Sequence replacements in a minibinder designed against archease

The target was the protein archease from the TACK group.

Target sequence: MHRNKKFKFLEHTADVYIASYGKNIEEAFENAASAMFEVMTNTKKINPSFEESITVEAKDELALLYNWLEALLVNFEIKNMLYSKFKIFPFKKNPDSLIIEAKAWGELFDPKKHTQKVGVKAVTYHRMEIIKKRNEVILEFILDI

Starting binder sequence: MSPERRAELEAEKAELIERLLELFEQMMAAQMRGDKERFDAVHAEHHALKMRLRAVKAELRAS

Predicted starting complex, target first:
Amino acid sequence: MHRNKKFKFLEHTADVYIASYGKNIEEAFENAASAMFEVMTNTKKINPSFEESITVEAKDELALLYNWLEALLVNFEIKNMLYSKFKIFPFKKNPDSLIIEAKAWGELFDPKKHTQKVGVKAVTYHRMEIIKKRNEVILEFILDI
Amino acid sequence: MSPERRAELEAEKAELIERLLELFEQMMAAQMRGDKERFDAVHAEHHALKMRLRAVKAELRAS
């Protein structure tokens, strides 16, 4: 009866959809970073030997999440750093912005040690959401792979 | 890989790294201004150069 279709939408999955959780927003952001690196490699194999300081600023929490994850991805691309441990201090609030001051621990990528799972092309705003509950913060976000 | 080709790739890698840092700063500045059109344009360039950097690094590793 309806055999003369002109087209069909095919299922396509070029993304990874993640929920990360924390007792507060800082912990949820830390765990979002852990999830991003777990997409790329087995984070248990990343020795947290080297400490780096990371500072990012944004006008709101969604932009702050984007900037946080993208700054780490830029460090991976530019410095070949993999991270397995994060500490975000309580967000600093300015009149029109929020600031993350953080530390990340990891080591240089070593192809003999670190499995290459999936490359992350970009952090996206698509379906990015911050859900605040009484005892929990949930971040939902999509990585373009 | 010839020494000349390796030198070309290393130079390109250095240029890409410098440009990616500049574009990231421009993306953040556009975001702070609320300039969505500028953010989207710079983001697209940042993404394209990131992909090129990955290709350059892969070629250097293979040799």

All structures and the effects of all sequence changes were inferred by computation, not measured.

In the first step, K50->E and M51->Q in helix 2 of the binder together lowered the predicted affinity sharply. In the parent sequence, K50 formed a salt bridge with target E70, lay against target E77 and hydrogen-bonded to the backbone of target K121, while M51 rested against K121. The variant could not be placed reliably on the target, so its contacts were unknown. A glutamate between two acidic residues would be expected to repel them, although the effects of the two replacements could not be separated here. Neither was kept.

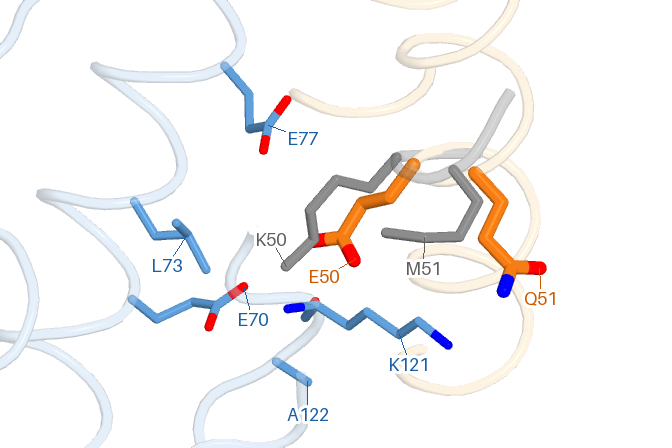
K50->E and M51->Q overlaid on the parent pose near target E70, E77 and K121, with old side chains in gray, new ones in orange and target residues in blue. Here and below, any dashes link polar atoms that lie close in one sampled model; the text follows the consensus of the predictions, so the two can differ.

The next step combined L21->G in helix 1 with R54->E in helix 2 and was predicted to destabilize the complex severely. Binder L21 had made a hydrophobic contact with target I78. Binder R54 had lain along target E77, formed a salt bridge with it and hydrogen-bonded to the backbone of target V120. No dependable binding mode emerged for the variant. Glycine removes a side chain and tends to weaken a helix, while glutamate puts a negative charge beside E77, so either could have contributed. Both were discarded.

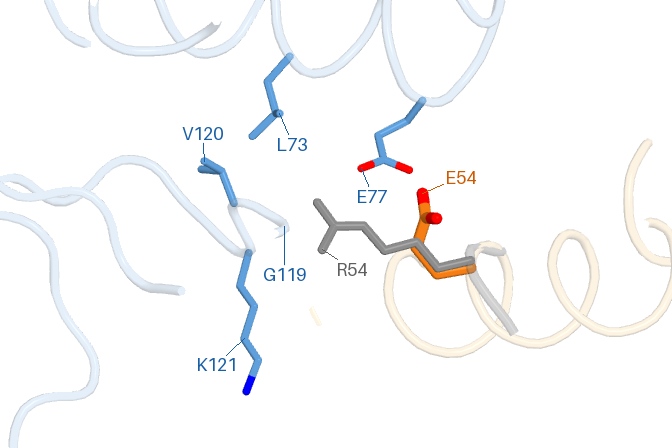
R54->E overlaid on the parent pose near target E77, V120 and K121.

With K57->N in helix 2, predicted affinity decreased. The binder's lysine had hydrogen-bonded to target N80 and to the backbone of target E77, and without it the position of the binder became uncertain. Asparagine can also donate hydrogen bonds, but it is much shorter and uncharged, and it may have been unable to reach these partners. K57 was retained.

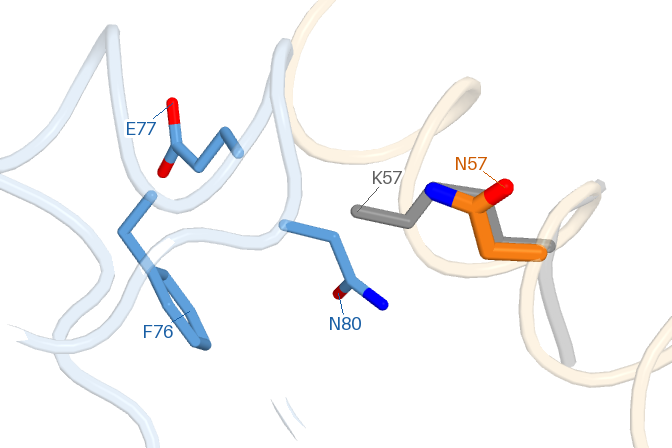
K57->N near target F76, E77 and N80.

The pair M28->S and M32->W, both in helix 1, was predicted to destabilize the complex. In the parent sequence, M28 leaned against target N67 and M32 against target A58. The modelled arrangement of the variant was too uncertain to interpret. Serine offers little surface for packing, and a rigid tryptophan ring may fit poorly where a flexible methionine had been, but neither replacement was tested alone. The pair was dropped.

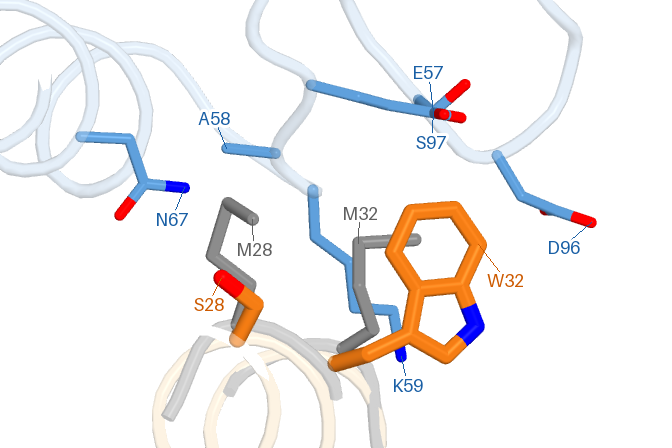
M28->S and M32->W near target E57, A58, K59 and N67.

Predicted affinity was far lower after Q31->H in helix 1. The binder's glutamine had touched target A63 and hydrogen-bonded to target N67 and Y125, whereas the histidine variant had no well-defined position on the target. A glutamine amide can donate and accept hydrogen bonds at the end of a flexible chain, and the bulkier, stiffer imidazole probably could not reproduce that geometry. The parent sequence was unchanged.

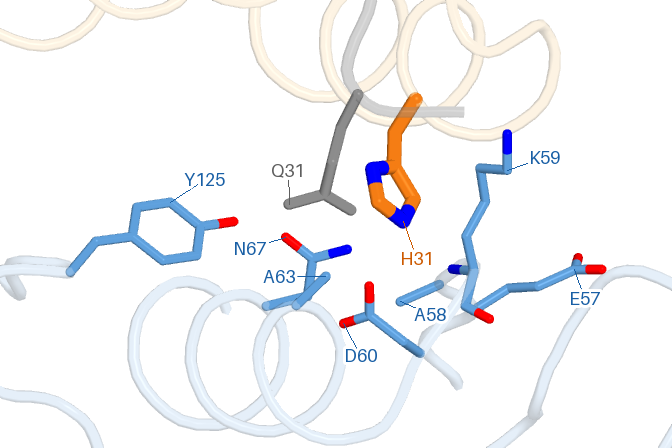
Q31->H near target A63, N67 and Y125.

The replacement R54->H reduced the predicted affinity. Histidine still hydrogen-bonded to target E77 and now lay against target K121, but the arginine's salt bridge with E77 and its hydrogen bond to the V120 backbone were gone. Binder K50 gained a salt bridge with E77. Elsewhere, binder F24 lost contact with target V74, F39 with target Y66, and K57 with its hydrogen-bonding partner N80. A shorter, mostly neutral side chain thus appeared to be an incomplete substitute at this acidic site, and R54 was retained.

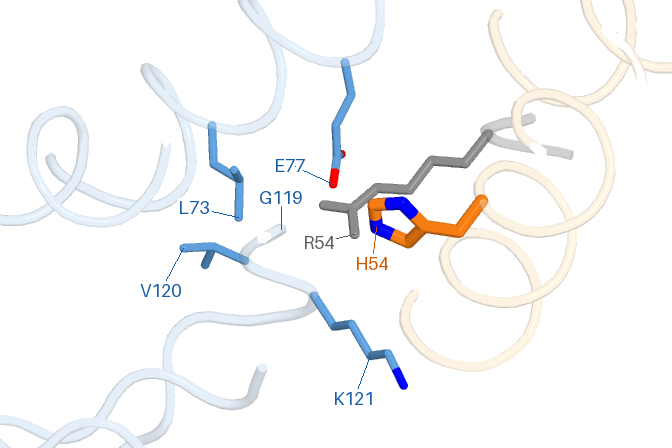
R54->H near target E77, V120 and K121.

When K50->D was combined with M51->F, a large decrease in predicted affinity followed. The variant could not be positioned with any certainty. Aspartate could not supply the lysine's salt bridge with target E70 or its hydrogen bond to the K121 backbone, and phenylalanine put a rigid ring where methionine had rested against target K121. As in the first step, an acidic residue at binder position 50 was a plausible cause, but the accompanying replacement prevented a firm assignment. Neither was carried forward.

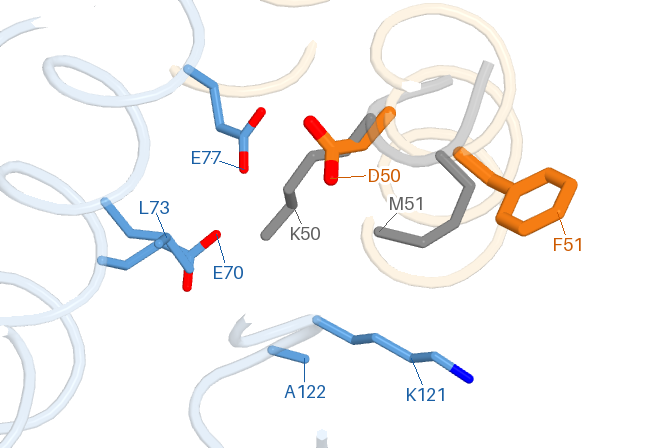
K50->D and M51->F overlaid on the parent pose near target E70, E77 and K121.

H47->V, in helix 2, was predicted to stabilize the complex greatly. The binder's histidine had only grazed target K121 and A122, and the same was true of valine, so the contacts did not explain the size of the effect. One possibility was that a compact, branched, nonpolar side chain suited the space beside these residues better than a polar ring. The V47 variant became the parent sequence.

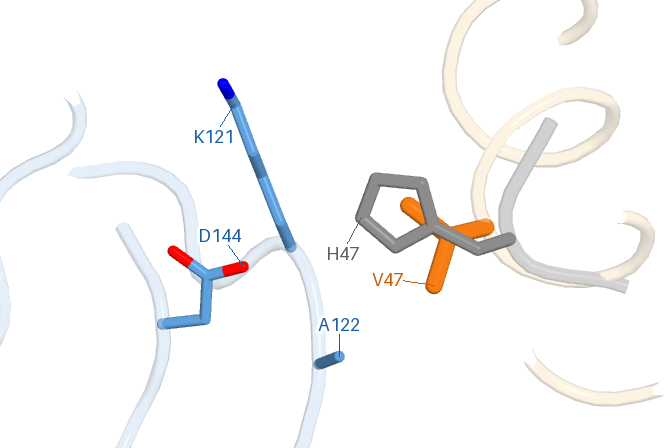
H47->V near target K121, A122 and D144.

After A48->E in helix 2, predicted affinity was essentially unchanged. Neither alanine nor glutamate made a persistent contact with the target. The added negative charge was presumably tolerated because it lay away from the interface. With no clear gain, A48 was kept.

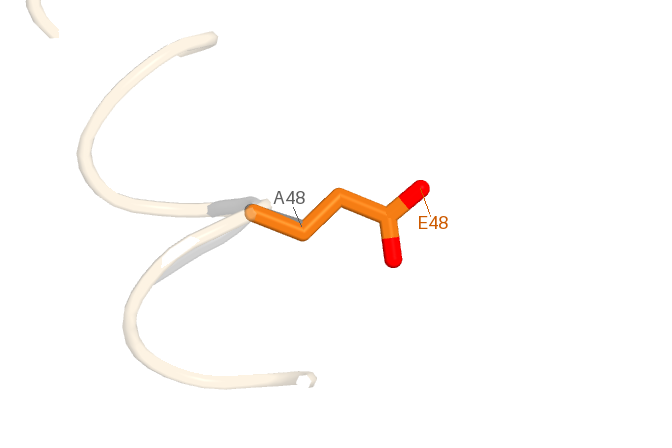
A48->E, with no target residue close enough to be drawn.

A decrease in predicted affinity accompanied Q31->L. Leucine lay against target Y66 and Y125, but it gave up the glutamine's contact with A63 and could not form the hydrogen bonds to N67 and Y125. Binder M32 gained a contact with target S97, while binder M27 lost Y66 and binder F39 lost Y125. Together with the histidine result, this suggested that the site preferred the particular shape and hydrogen bonding of glutamine, for which hydrophobic packing did not compensate. Q31 remained in place.

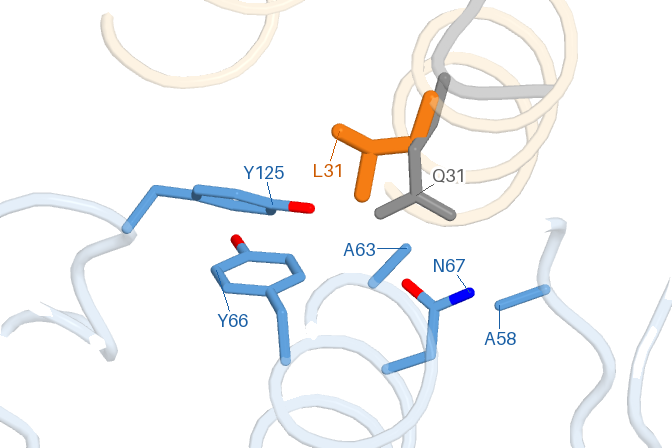
Q31->L near target A63, Y66, N67 and Y125.

Tested alone, K50->E was predicted to destabilize the complex strongly. No reliable placement of the binder was obtained. The replacement removed the group that had paired with target E70 and hydrogen-bonded to the K121 backbone, and it put a carboxylate near both E70 and E77. Charge reversal at this position was therefore sufficient for a large predicted loss, even in the V47 background. This agreed with both earlier variants that were acidic at position 50, although it left the effects of their position 51 replacements unresolved. K50 was retained.

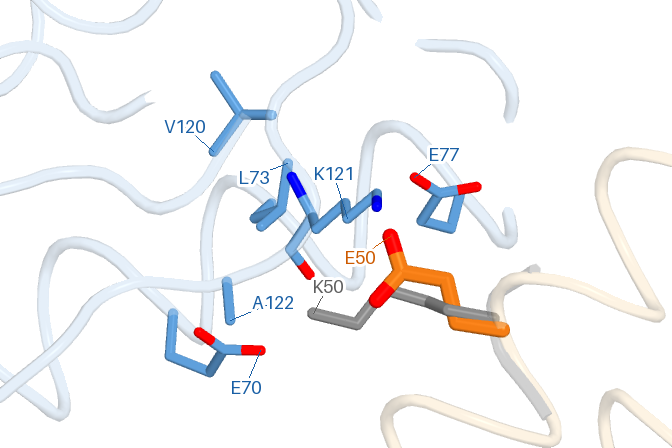
K50->E overlaid on the parent pose near target E70, E77 and K121.

V47->A gave a much lower predicted affinity. The binder's valine had made only glancing contact with target K121 and A122, yet the alanine variant had no clear binding mode. Since valine outperformed both the larger histidine and the smaller alanine, the position may have required a nonpolar side chain of intermediate size, though the sparse contacts could not confirm this. V47 stayed in the parent sequence.

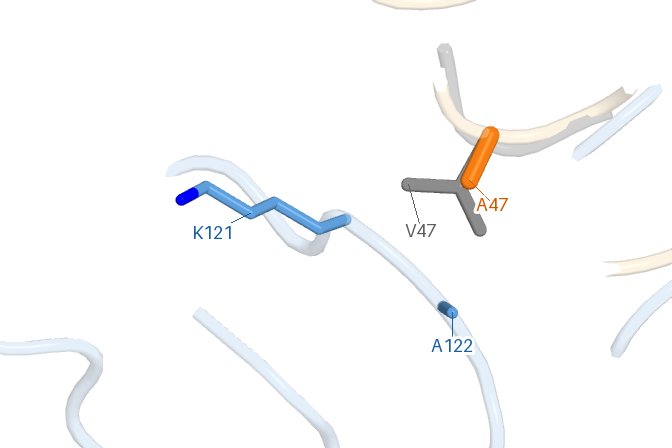
V47->A overlaid on the parent pose near target K121 and A122.

With L49->T in helix 2, predicted affinity increased. Neither side chain was in lasting contact with the target, but new contacts appeared between binder L20 and target E77 and between binder H46 and target E70. The effect therefore seemed indirect, perhaps arising from a small adjustment in how the binder's helices sat against each other and the target. The replacement was carried forward, giving a parent sequence with V47 and T49.

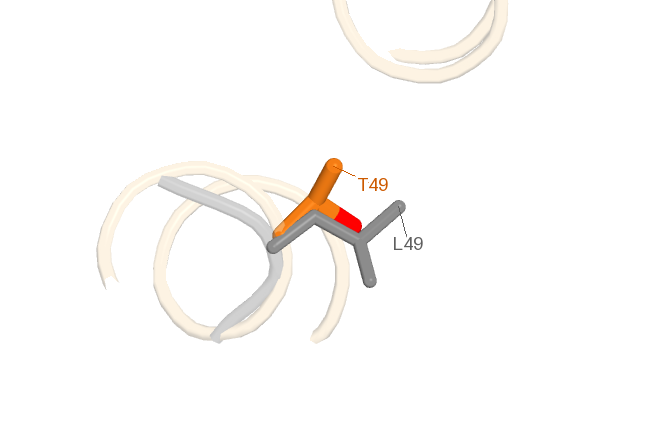
L49->T, with no target residue near enough to be shown.

The helix 1 replacements L20->A and L21->N together caused a steep decrease in predicted affinity. In the parent sequence, L20 lay against target E77 and L21 against target I78, while the variant's placement could not be established. Alanine shortened one nonpolar side chain and asparagine made the other polar, which probably stripped hydrophobic cover from this part of the target helix. Both variants lacking L21 had fared very poorly, but each carried a second replacement, so its individual importance remained uncertain. Both leucines were kept.

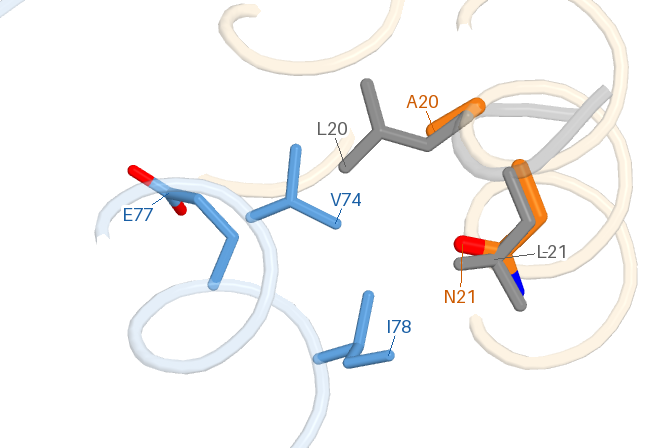
L20->A and L21->N overlaid on the parent pose near target V74, E77 and I78.

F24->N in helix 1 was predicted to destabilize the complex. The binder's phenylalanine had covered target E70, A71 and V74, whereas asparagine only brushed E70 and V74. Binder L20 also lost its contact with target E77, although binder M28 gained one with target Y66. The small nonpolar side chains of A71 and V74 offer a surface suited to a broad aromatic ring, and a short amide probably left it poorly covered. The replacement was not adopted.

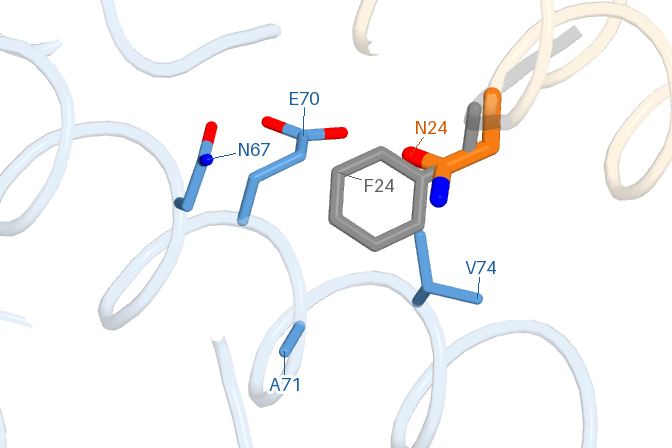
F24->N near target E70, A71 and V74.

Predicted affinity was lower with M27->Q and M28->N in helix 1. Binder Q27 preserved the methionine's contact with target Y66 and added a hydrogen bond to it. Binder N28 scarcely reached target N67, against which M28 had rested, and binder H46 no longer lay against target E70. The new hydrogen bond evidently did not offset the other changes, possibly because polar groups pay a cost for leaving water. The responsible replacement could not be identified, and both were discarded.

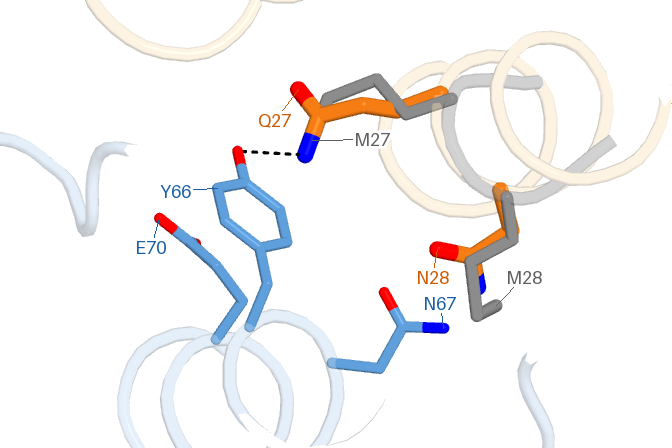
M27->Q and M28->N near target Y66, N67 and E70.

Predicted affinity was higher with M27->I and M28->Q. Binder I27 maintained the contact with target Y66, while Q28 made only faint contact with target E57 and N67, in place of the methionine's firmer contact with N67. Binder F24 extended its contacts to N67 and binder H43 gained packing against Y66, although Q31 lost contact with target A63. Comparison with the preceding step suggested that a nonpolar residue beside Y66 was favorable and that close packing at position 28 was dispensable, but neither replacement was isolated. Both entered the parent sequence.

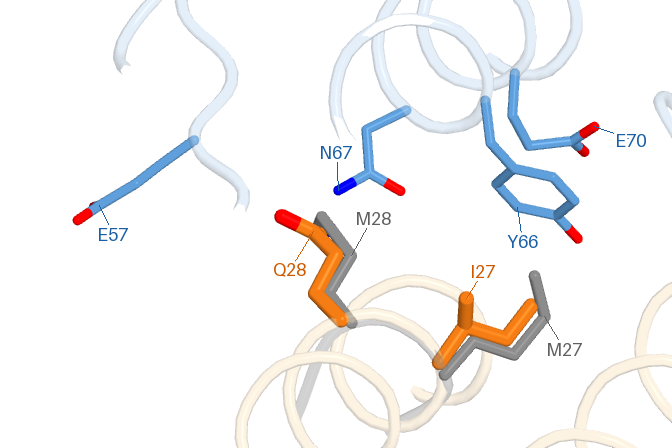
M27->I and M28->Q near target E57, Y66 and N67.

H46->Q, in helix 2, decreased the predicted affinity. The binder's histidine had both lain against target E70 and hydrogen-bonded to it. Glutamine kept the packing but not the hydrogen bond, and a new contact between binder V47 and target K121 did not make up the difference. The imidazole was probably better oriented to donate to the carboxylate, and H46 was retained.

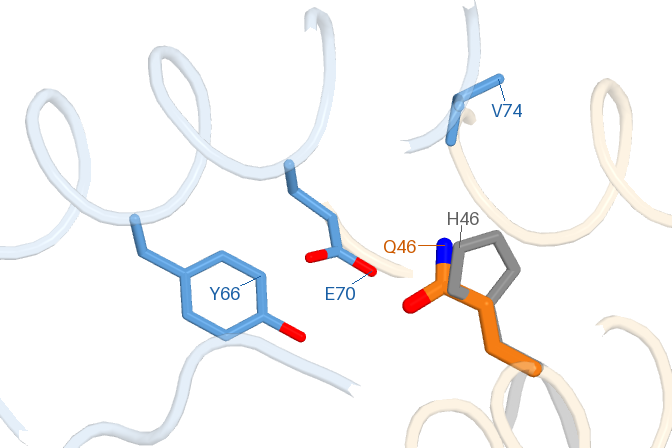
H46->Q near target Y66, E70 and V74.

The best design overall carried M27->I, M28->Q, H47->V and L49->T. Its interface was modelled with confidence, and its predicted affinity was much higher than that of the starting binder.

Final binder sequence: MSPERRAELEAEKAELIERLLELFEQIQAAQMRGDKERFDAVHAEHVATKMRLRAVKAELRAS

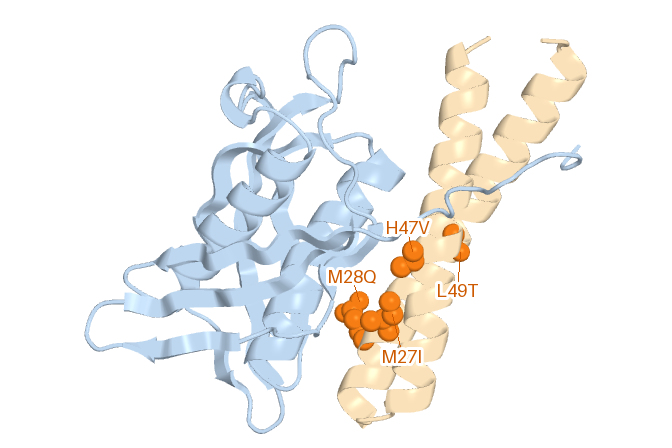
The final complex, with the target in pale blue, the binder in pale orange and side chains that differ from the starting design as orange spheres.

Taken together, the predictions favored a binder that met the target's acidic E70 and E77 with long, positively charged side chains and hydrogen-bond donors. In helix 2 these were K50, R54 and K57, which also reached the target backbone at K121, V120 and E77, respectively, along with H46 beside E70. In helix 1 they favored aromatic F24 over target A71 and V74, and Q31 hydrogen-bonded to target N67 and Y125. With less certainty, since these were changed only in pairs, they favored leucines at positions 20 and 21 beside target E77 and I78, and isoleucine at 27 beside Y66 together with glutamine at 28. Binder I17, F39, H43 and L53 also lined the interface but were never varied. Valine at 47 and threonine at 49 were preferred despite little or no direct contact. The predictions disfavored an acidic residue at 50 and probably at 54, shorter side chains at 54 and 57, histidine or leucine at 31, glutamine at 46, histidine or alanine at 47, and small or polar residues over the target's hydrophobic A71, V74 and I78.